The target is a SnoaL-like domain-containing protein from Hyphomicrobiales.

Target sequence: MSGRLTIEKVLGAVDAYISGVARQDREALIRLFAGTAHITGIDEGTMVSVPRDRWIEAVCAPERAGAGSLDYRITSLDVAETVAVVVVRTFYGSFAYADVLTLLGEQDAVRVTGKTFHQYDATADQTPDLLI

Starting antibody Fv, with heavy and light chains each numbered sequentially: VH: DVQLQESGPSLVKPSQTLSLTCSVTGDLILLRAWSWIRKFPGNRLEYMGFVFVGGTSYYNPSLKSRISITRDTSKNQYYLDLNSVTTEDTATYYCANNPIRYWGQGTLVTVSA VL: DIVLTQSPATLSVTPGNSVSLSCRASQSIYNFLHWYQQKSHESPRLLIKYRSTLVSGIPSRFSGSGSGTDFTLSINSVETEDFGMYFCQQYRLFVQTFGGGTKLEIK

Predicted structure:
Amino acid sequence: MSGRLTIEKVLGAVDAYISGVARQDREALIRLFAGTAHITGIDEGTMVSVPRDRWIEAVCAPERAGAGSLDYRITSLDVAETVAVVVVRTFYGSFAYADVLTLLGEQDAVRVTGKTFHQYDATADQTPDLLI
Amino acid sequence: DVQLQESGPSLVKPSQTLSLTCSVTGDLILLRAWSWIRKFPGNRLEYMGFVFVGGTSYYNPSLKSRISITRDTSKNQYYLDLNSVTTEDTATYYCANNPIRYWGQGTLVTVSA
Amino acid sequence: DIVLTQSPATLSVTPGNSVSLSCRASQSIYNFLHWYQQKSHESPRLLIKYRSTLVSGIPSRFSGSGSGTDFTLSINSVETEDFGMYFCQQYRLFVQTFGGGTKLEIK
């Protein structure tokens, strides 16, 4: 079946997401996120829903260099044929996040169709210690 | 309980490839990123690189042309290959999770003719 | 690369006294800093994660503070088991780096 997702393809998309943000790799993020994707959540008390390109511009801004973290863990992953959901716990800037990514398989490509996030309180250490 | 154990040769000749295995028990390696670190004589620690959950690897630029970190999720193992070693590669090698929190026991590798 | 400078390189202390160890980053690492202890012939042990969070099983005499570029590991009432090497490590950037270490030794 064309566009069938596997655990390996979903994990590859998570690699691209974490690396793309941490390296500020605009082209990698454009390839990963569908053009219609939105990034939605409560950001310091305010609901936001940001189109892909504005979100990419924000995370790739020079003043945000180093804000993306390589400290992450997958806490949930479910694959159903051409779609998947994955929950990633990570950091950005001074905050910890739970990122819920929805994925769609298209031929040989994987697209993130949206990100919905929970932002943890900056004054509390919410780093997941799920393994240890 | 998560346990990490390095295995491989303790002596390697110059110009050869150093190959090490990290065996992980108590956790699935596909859910997390995993690192290699080494400690030189004189207590200097060097982060060598890591492999992401999807198998993408990233390396310290000082080692980029010589290093490979790979994994086999079916064996719950990941690997270090360091090519073209010299005596300056003599160190204790550790596997660890990423971000580094728990370390393996370490294995001393001596590079000598 | 982010350089971490630890000071002092060696700290001699009589058991029972309190000490502070410094780790300074060449650029902001927010709070993405870990502290490790390594005793002779042992693997490094994580003491403090994410700047200030004490790891389960580590004595409460250890604490971490600071932010941005200046970080401190404090040990209240040093015990004989505390002697050894102490390293800071940053994980904000892709290439993670370690400080040069502080050796804590008996005076």

Every structure described here, and every gain, loss or lack of change, is a computational estimate rather than a measurement.

The first variant, heavy V53L in CDR-H2, comes out far behind the starting design in the prediction. Heavy Val53 nestles against target Leu11, Tyr72 and Ile74, and its backbone hydrogen-bonds to Tyr72. With leucine, the complex cannot be placed reliably, so there are no new contacts to compare. The likely reading is that this hydrophobic site fits a short, branched side chain and has no room for a longer one.

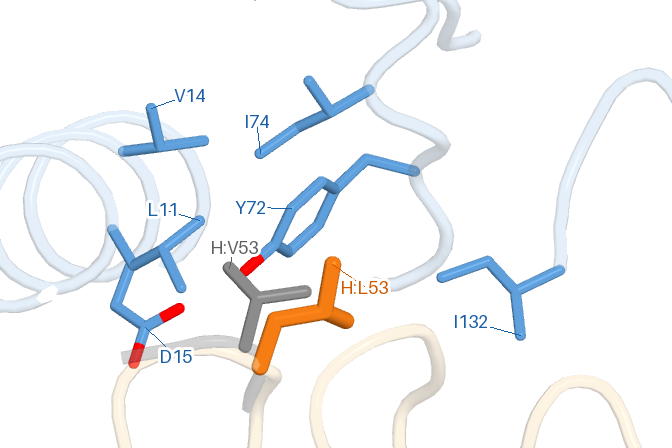
Heavy V53L near target Leu11, Tyr72 and Ile74, with the old side chain in gray, the new one in orange and target residues in blue. Dashes in these pictures mark polar contacts in a single prediction; a bond that most other predictions lack is treated as absent in the text.

Heavy L31F, in CDR-H1, leaves predicted binding about where it was. Heavy Leu31 only grazes target Arg73 and Ile74, and the phenylalanine finds no lasting partner. Little is lost or gained, and the starting design stays.

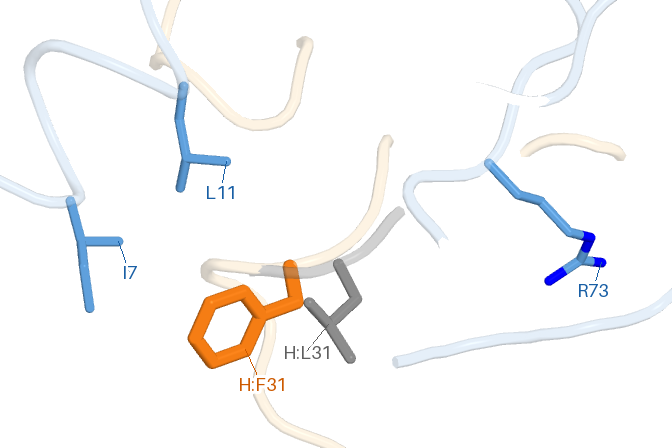
Heavy L31F, shown with target Ile7, Leu11 and Arg73.

With heavy G54L, the predicted effect is strongly negative. Heavy Gly54 belongs to a CDR-H2 turn whose backbone, together with that of heavy Gly55 and Thr56, hydrogen-bonds to Asp15 on a target helix. The leucine variant yields no dependable binding mode. Glycine probably lets the turn approach the helix more closely than a bulky side chain would allow.

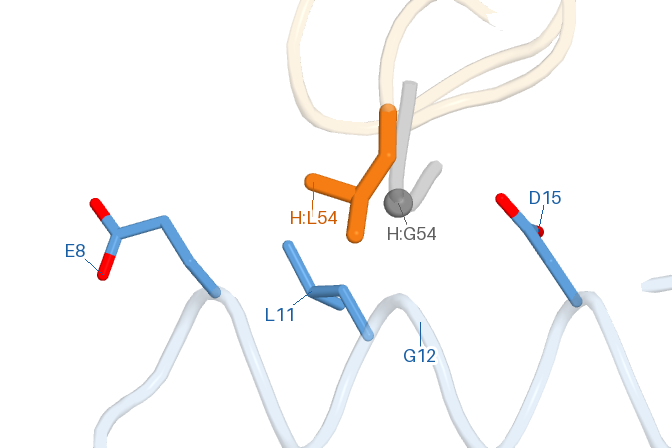
Heavy G54L beside target Leu11, Gly12 and Asp15.

Light Y30S, in CDR-L1, is predicted to boost binding greatly and becomes the best design so far. Light Tyr30 rests against target loop residues Ala67 and Gly93, whereas the serine makes no persistent contact. Light Phe32 and Tyr50 also leave target Phe91, and heavy Leu30 leaves target Leu11. The gains lie in CDR-H1: heavy Asp27 forms a salt bridge with target Arg73, while heavy Leu31 leans on that arginine and makes a backbone-to-backbone hydrogen bond with target Ile74. Removing the ring may free the antibody to settle against this target strand.

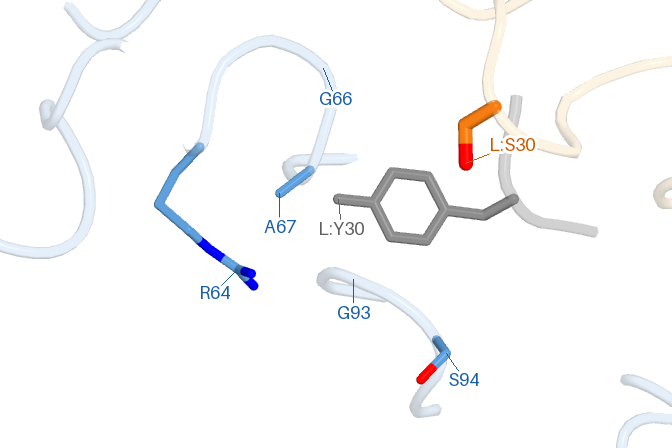
Light Y30S near target Gly66, Ala67 and Gly93.

On that background, light F94L in CDR-L3 makes the modelled interaction weaker and is dropped. Light Phe94 spans target Ser19, Arg23 and Leu70, and leucine reaches only the latter two. A backbone hydrogen bond from heavy Val53 to target Asp15 disappears too. The broad ring seems better able to bridge the target's helix and neighbouring loop.

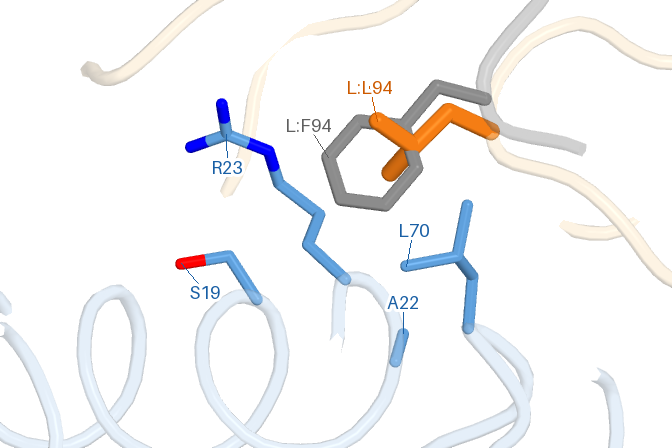
Light F94L among target Ser19, Ala22, Arg23 and Leu70.

Heavy F52L and heavy N98K arrive together, and the pair comes out ahead in the prediction, so both are carried forward. In CDR-H2, heavy Phe52 covers target Asp15, Ile18, Ser19, Leu70 and Tyr72, of which leucine retains only Asp15 and Tyr72. In CDR-H3, heavy Asn98 merely brushes target Leu70, while lysine forms a salt bridge with target Asp71. Elsewhere, heavy Thr73 gains a hydrogen bond to target Glu8, and some nonpolar contacts are lost, including heavy Ala33 with target Tyr72. The new charge pair is an appealing explanation, but neither change is tested alone.

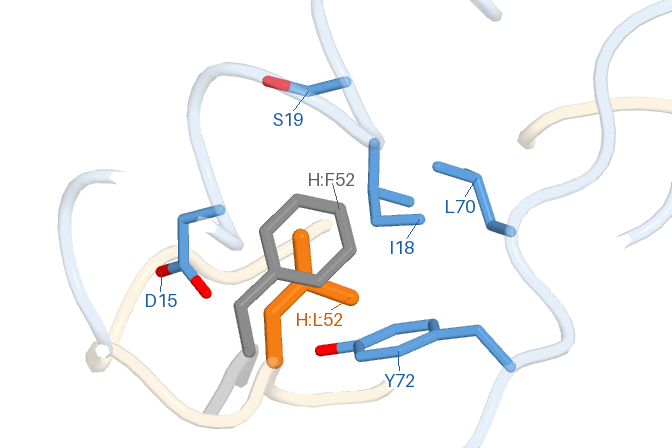
Heavy F52L with target Asp15, Ile18, Ser19, Leu70 and Tyr72.

For heavy L52M, the predicted effect is neutral, and leucine stays. Methionine keeps the contacts with target Asp15 and Tyr72 and extends to Ile18, while heavy Ala33 regains target Tyr72. These additions bring no clear advantage, which suggests that either flexible hydrophobic side chain fills the site adequately.

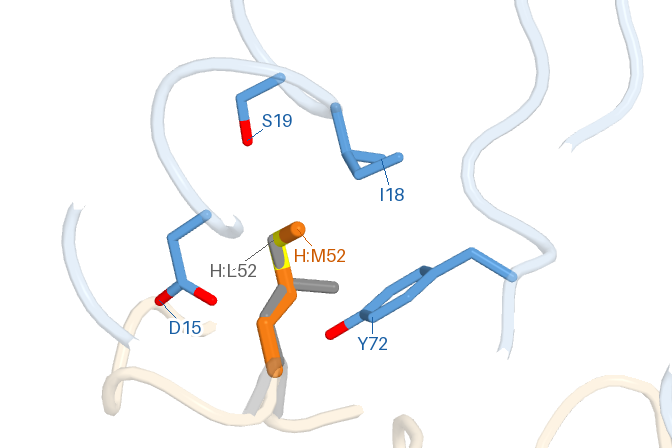
Heavy L52M beside target Asp15, Ile18 and Tyr72.

Combining heavy L31G with light F94L is predicted to destabilize the complex severely, and neither is kept. Heavy Gly31 preserves the backbone hydrogen bond to target Ile74 but lacks the leucine's side-chain contact with it. Light Leu94 holds target Arg23 and Leu70 but gives up Ala22. Heavy Val53 also slips away from target Val14 and Ile74, and heavy Thr73 loses target Glu8. Light F94L was already unfavorable alone on an earlier background, so the glycine's share of the loss is uncertain.

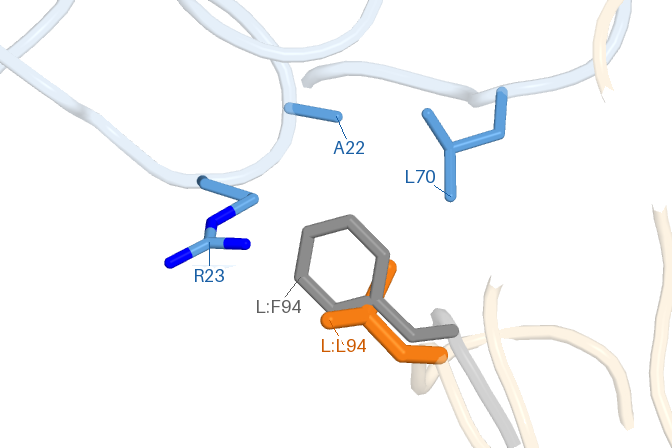
Light F94L next to target Ala22, Arg23 and Leu70.

Light F32I, in CDR-L1, makes no appreciable difference to predicted binding and is not adopted. At this stage neither side chain holds on to the target, which fits a position at the margin of the interface. Light Tyr91 picks up a hydrogen bond to target Asp71, and light Leu93 meets target Ala22, without shifting the outcome.

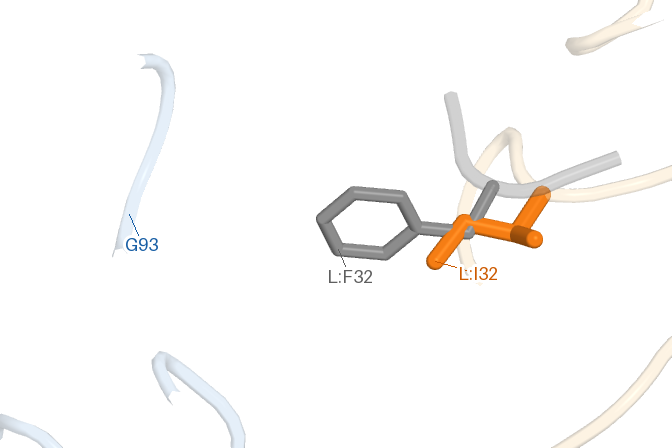
Light F32I near target Gly93.

The variant with heavy L52F and light Y91N falls far behind the best design so far in the prediction. The restored phenylalanine adds target Ile18 to the leucine's contacts. In CDR-L3, light Tyr91 only skims target Asp71, whereas asparagine hydrogen-bonds to it. Both look like local gains, yet the salt bridge between heavy Asp27 and target Arg73 is lost. The local contacts do not explain so large a drop, and it cannot be assigned to either change.

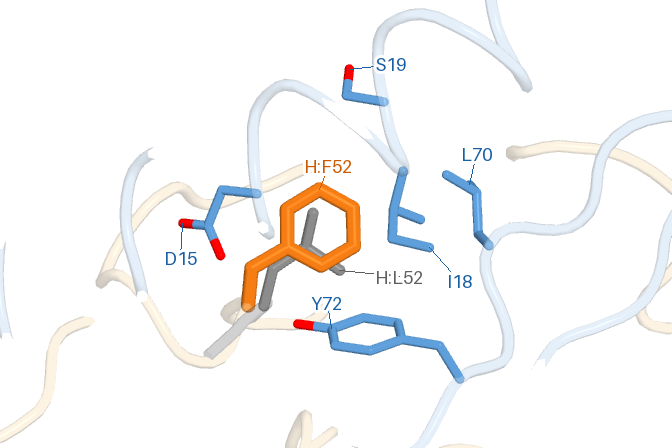
Heavy L52F with target Asp15, Ile18, Leu70 and Tyr72.

Heavy A33P, in CDR-H1, is predicted to stabilize the complex and joins the best design so far. Heavy Ala33 hardly reaches target Tyr72, but proline sits against it. The proline ring offers more nonpolar surface to the aromatic side chain, and it may also steady the loop by restricting the backbone.

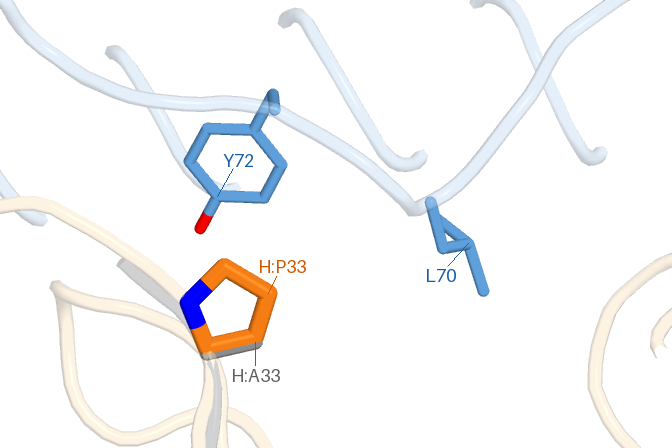
Heavy A33P beside target Leu70 and Tyr72.

With heavy R32Q and light V55M, the modelled interaction gets stronger, and both changes are retained. Heavy Arg32, in CDR-H1, lies against target Arg73, putting like charges close together. Glutamine keeps that contact and adds a hydrogen bond. In CDR-L2, light Val55 has no stable partner, and methionine just reaches target Ile132. Light Tyr91 also settles against target Asp71. Relief of the charge repulsion is the most plausible source of the gain, though the paired changes leave this unproven.

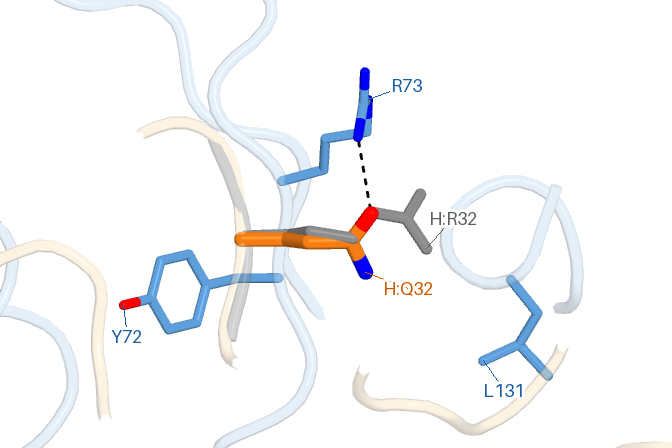
Heavy R32Q with target Tyr72, Arg73 and Leu131.

Heavy G54S is predicted to diminish binding, so glycine remains. Serine keeps the backbone hydrogen bond to target Asp15 and adds a side-chain one. However, the antibody shifts on the target, and heavy Gly55 and Thr56 lose their hydrogen bonds to the same aspartate. Taken with the leucine result, this suggests that even a small side chain here disturbs how the whole turn cradles Asp15.

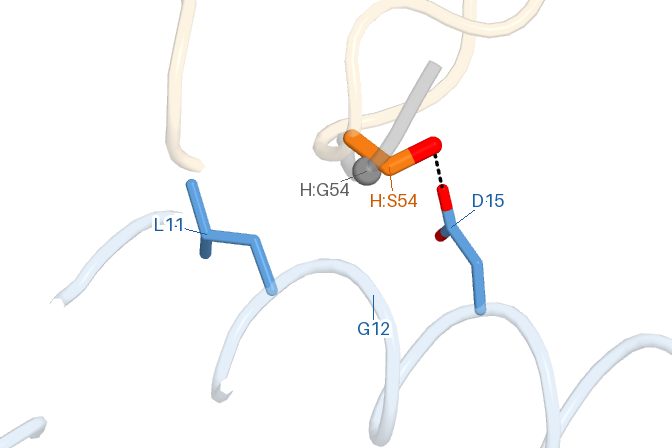
Heavy G54S beside target Leu11, Gly12 and Asp15.

Heavy L52K has a large negative effect in the prediction and is discarded. Lysine still touches target Asp15 and hydrogen-bonds to Ser19, but it forms no salt bridge with the aspartate and abandons the leucine's contact with target Tyr72. Heavy Tyr58 loses its hold on target Arg23, and a new salt bridge from heavy Arg101 to target Asp129 does not compensate. Since methionine is tolerated, the trouble is probably the charge, placed in a site that prefers a hydrophobic group.

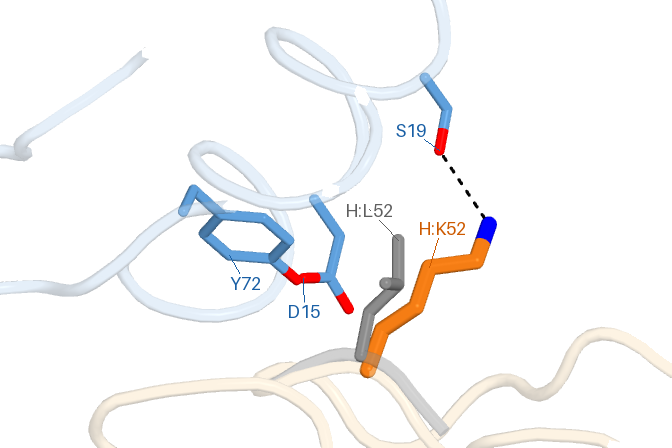
Heavy L52K near target Asp15, Ser19 and Tyr72.

Heavy F50L, in CDR-H2, comes out behind in the prediction and is not kept. Both side chains contact target Leu70. With leucine, heavy Tyr58 loses its hydrogen bond to target Arg23, although heavy Lys98 gains contact with target Leu70 and heavy Arg101 pairs with target Asp129. The aromatic ring may fill this space better and help position heavy Tyr58.

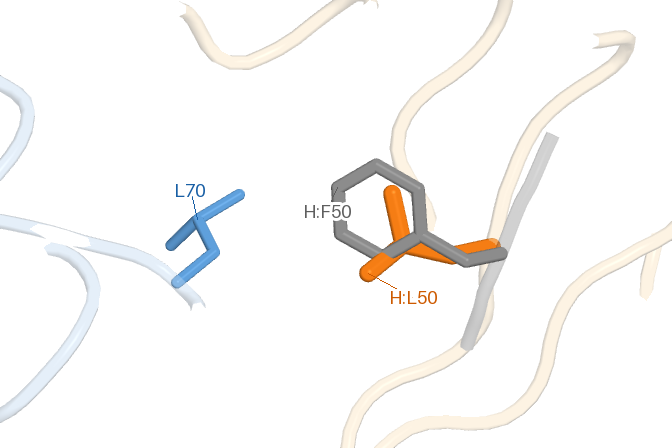
Heavy F50L against target Leu70.

Heavy G55R together with heavy K98R weakens the modelled interaction, and both are set aside. Heavy Arg55 preserves the glycine's backbone hydrogen bond to target Asp15 and adds a salt bridge to Glu8. Heavy Arg98 pairs with target Asp71, as the lysine does. Meanwhile heavy Tyr58 loses its hydrogen bond to target Arg23, and light Tyr91 leaves target Asp71. The bulkier residues may unsettle their neighbours, but their effects cannot be separated.

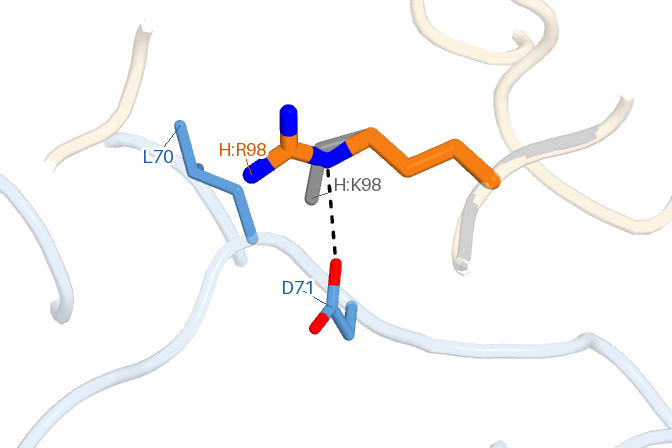
Heavy K98R beside target Leu70 and Asp71.

The best design overall carries heavy R32Q, A33P, F52L and N98K with light Y30S and V55M. It comes out far ahead of the starting design in the prediction, with a confidently modelled interface.

Final sequence: VH: DVQLQESGPSLVKPSQTLSLTCSVTGDLILLQPWSWIRKFPGNRLEYMGFVLVGGTSYYNPSLKSRISITRDTSKNQYYLDLNSVTTEDTATYYCANKPIRYWGQGTLVTVSA VL: DIVLTQSPATLSVTPGNSVSLSCRASQSISNFLHWYQQKSHESPRLLIKYRSTLMSGIPSRFSGSGSGTDFTLSINSVETEDFGMYFCQQYRLFVQTFGGGTKLEIK

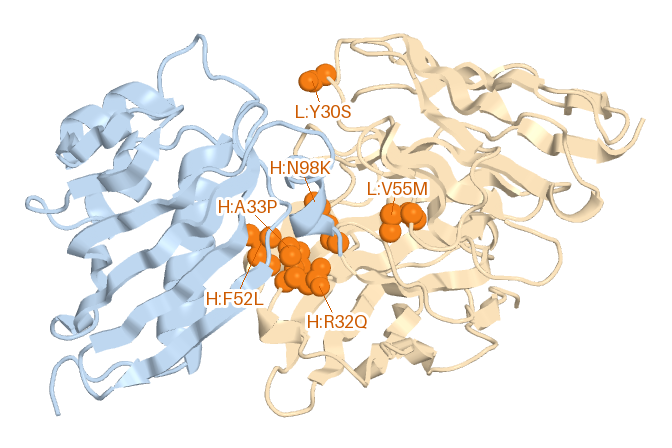
The whole final complex, with the target in pale blue, the antibody in pale orange and side chains that differ from the start as orange spheres.

For this target, the predictions favor a binder that grips the helix bearing Leu11 and Asp15 along with the stretch from Leu70 to Ile74. CDR-H2 carries much of that interface. It does best with a compact valine at heavy 53, and with glycine at heavy 54 so that the turn can hydrogen-bond to target Asp15. Heavy 52 suits leucine or methionine, and proline at heavy 33 complements target Tyr72. Phenylalanine is preferred at heavy 50 and light 94, both against target Leu70, and the hydrogen bond from heavy Tyr58 to target Arg23 seems worth preserving.

Around that core, the favored design meets target Arg73 with aspartate at heavy 27 and neutral glutamine at heavy 32, and target Asp71 with lysine at heavy 98, though the glutamine and lysine each arrived with another change. At light 30, a small serine is strongly preferred to tyrosine. The predictions argue against extra bulk at heavy 53 or 54, lysine at heavy 52 and, more tentatively, a positive charge beside target Arg73. They also warn against adding a hydrogen bond or salt bridge at the expense of those already holding the interface together.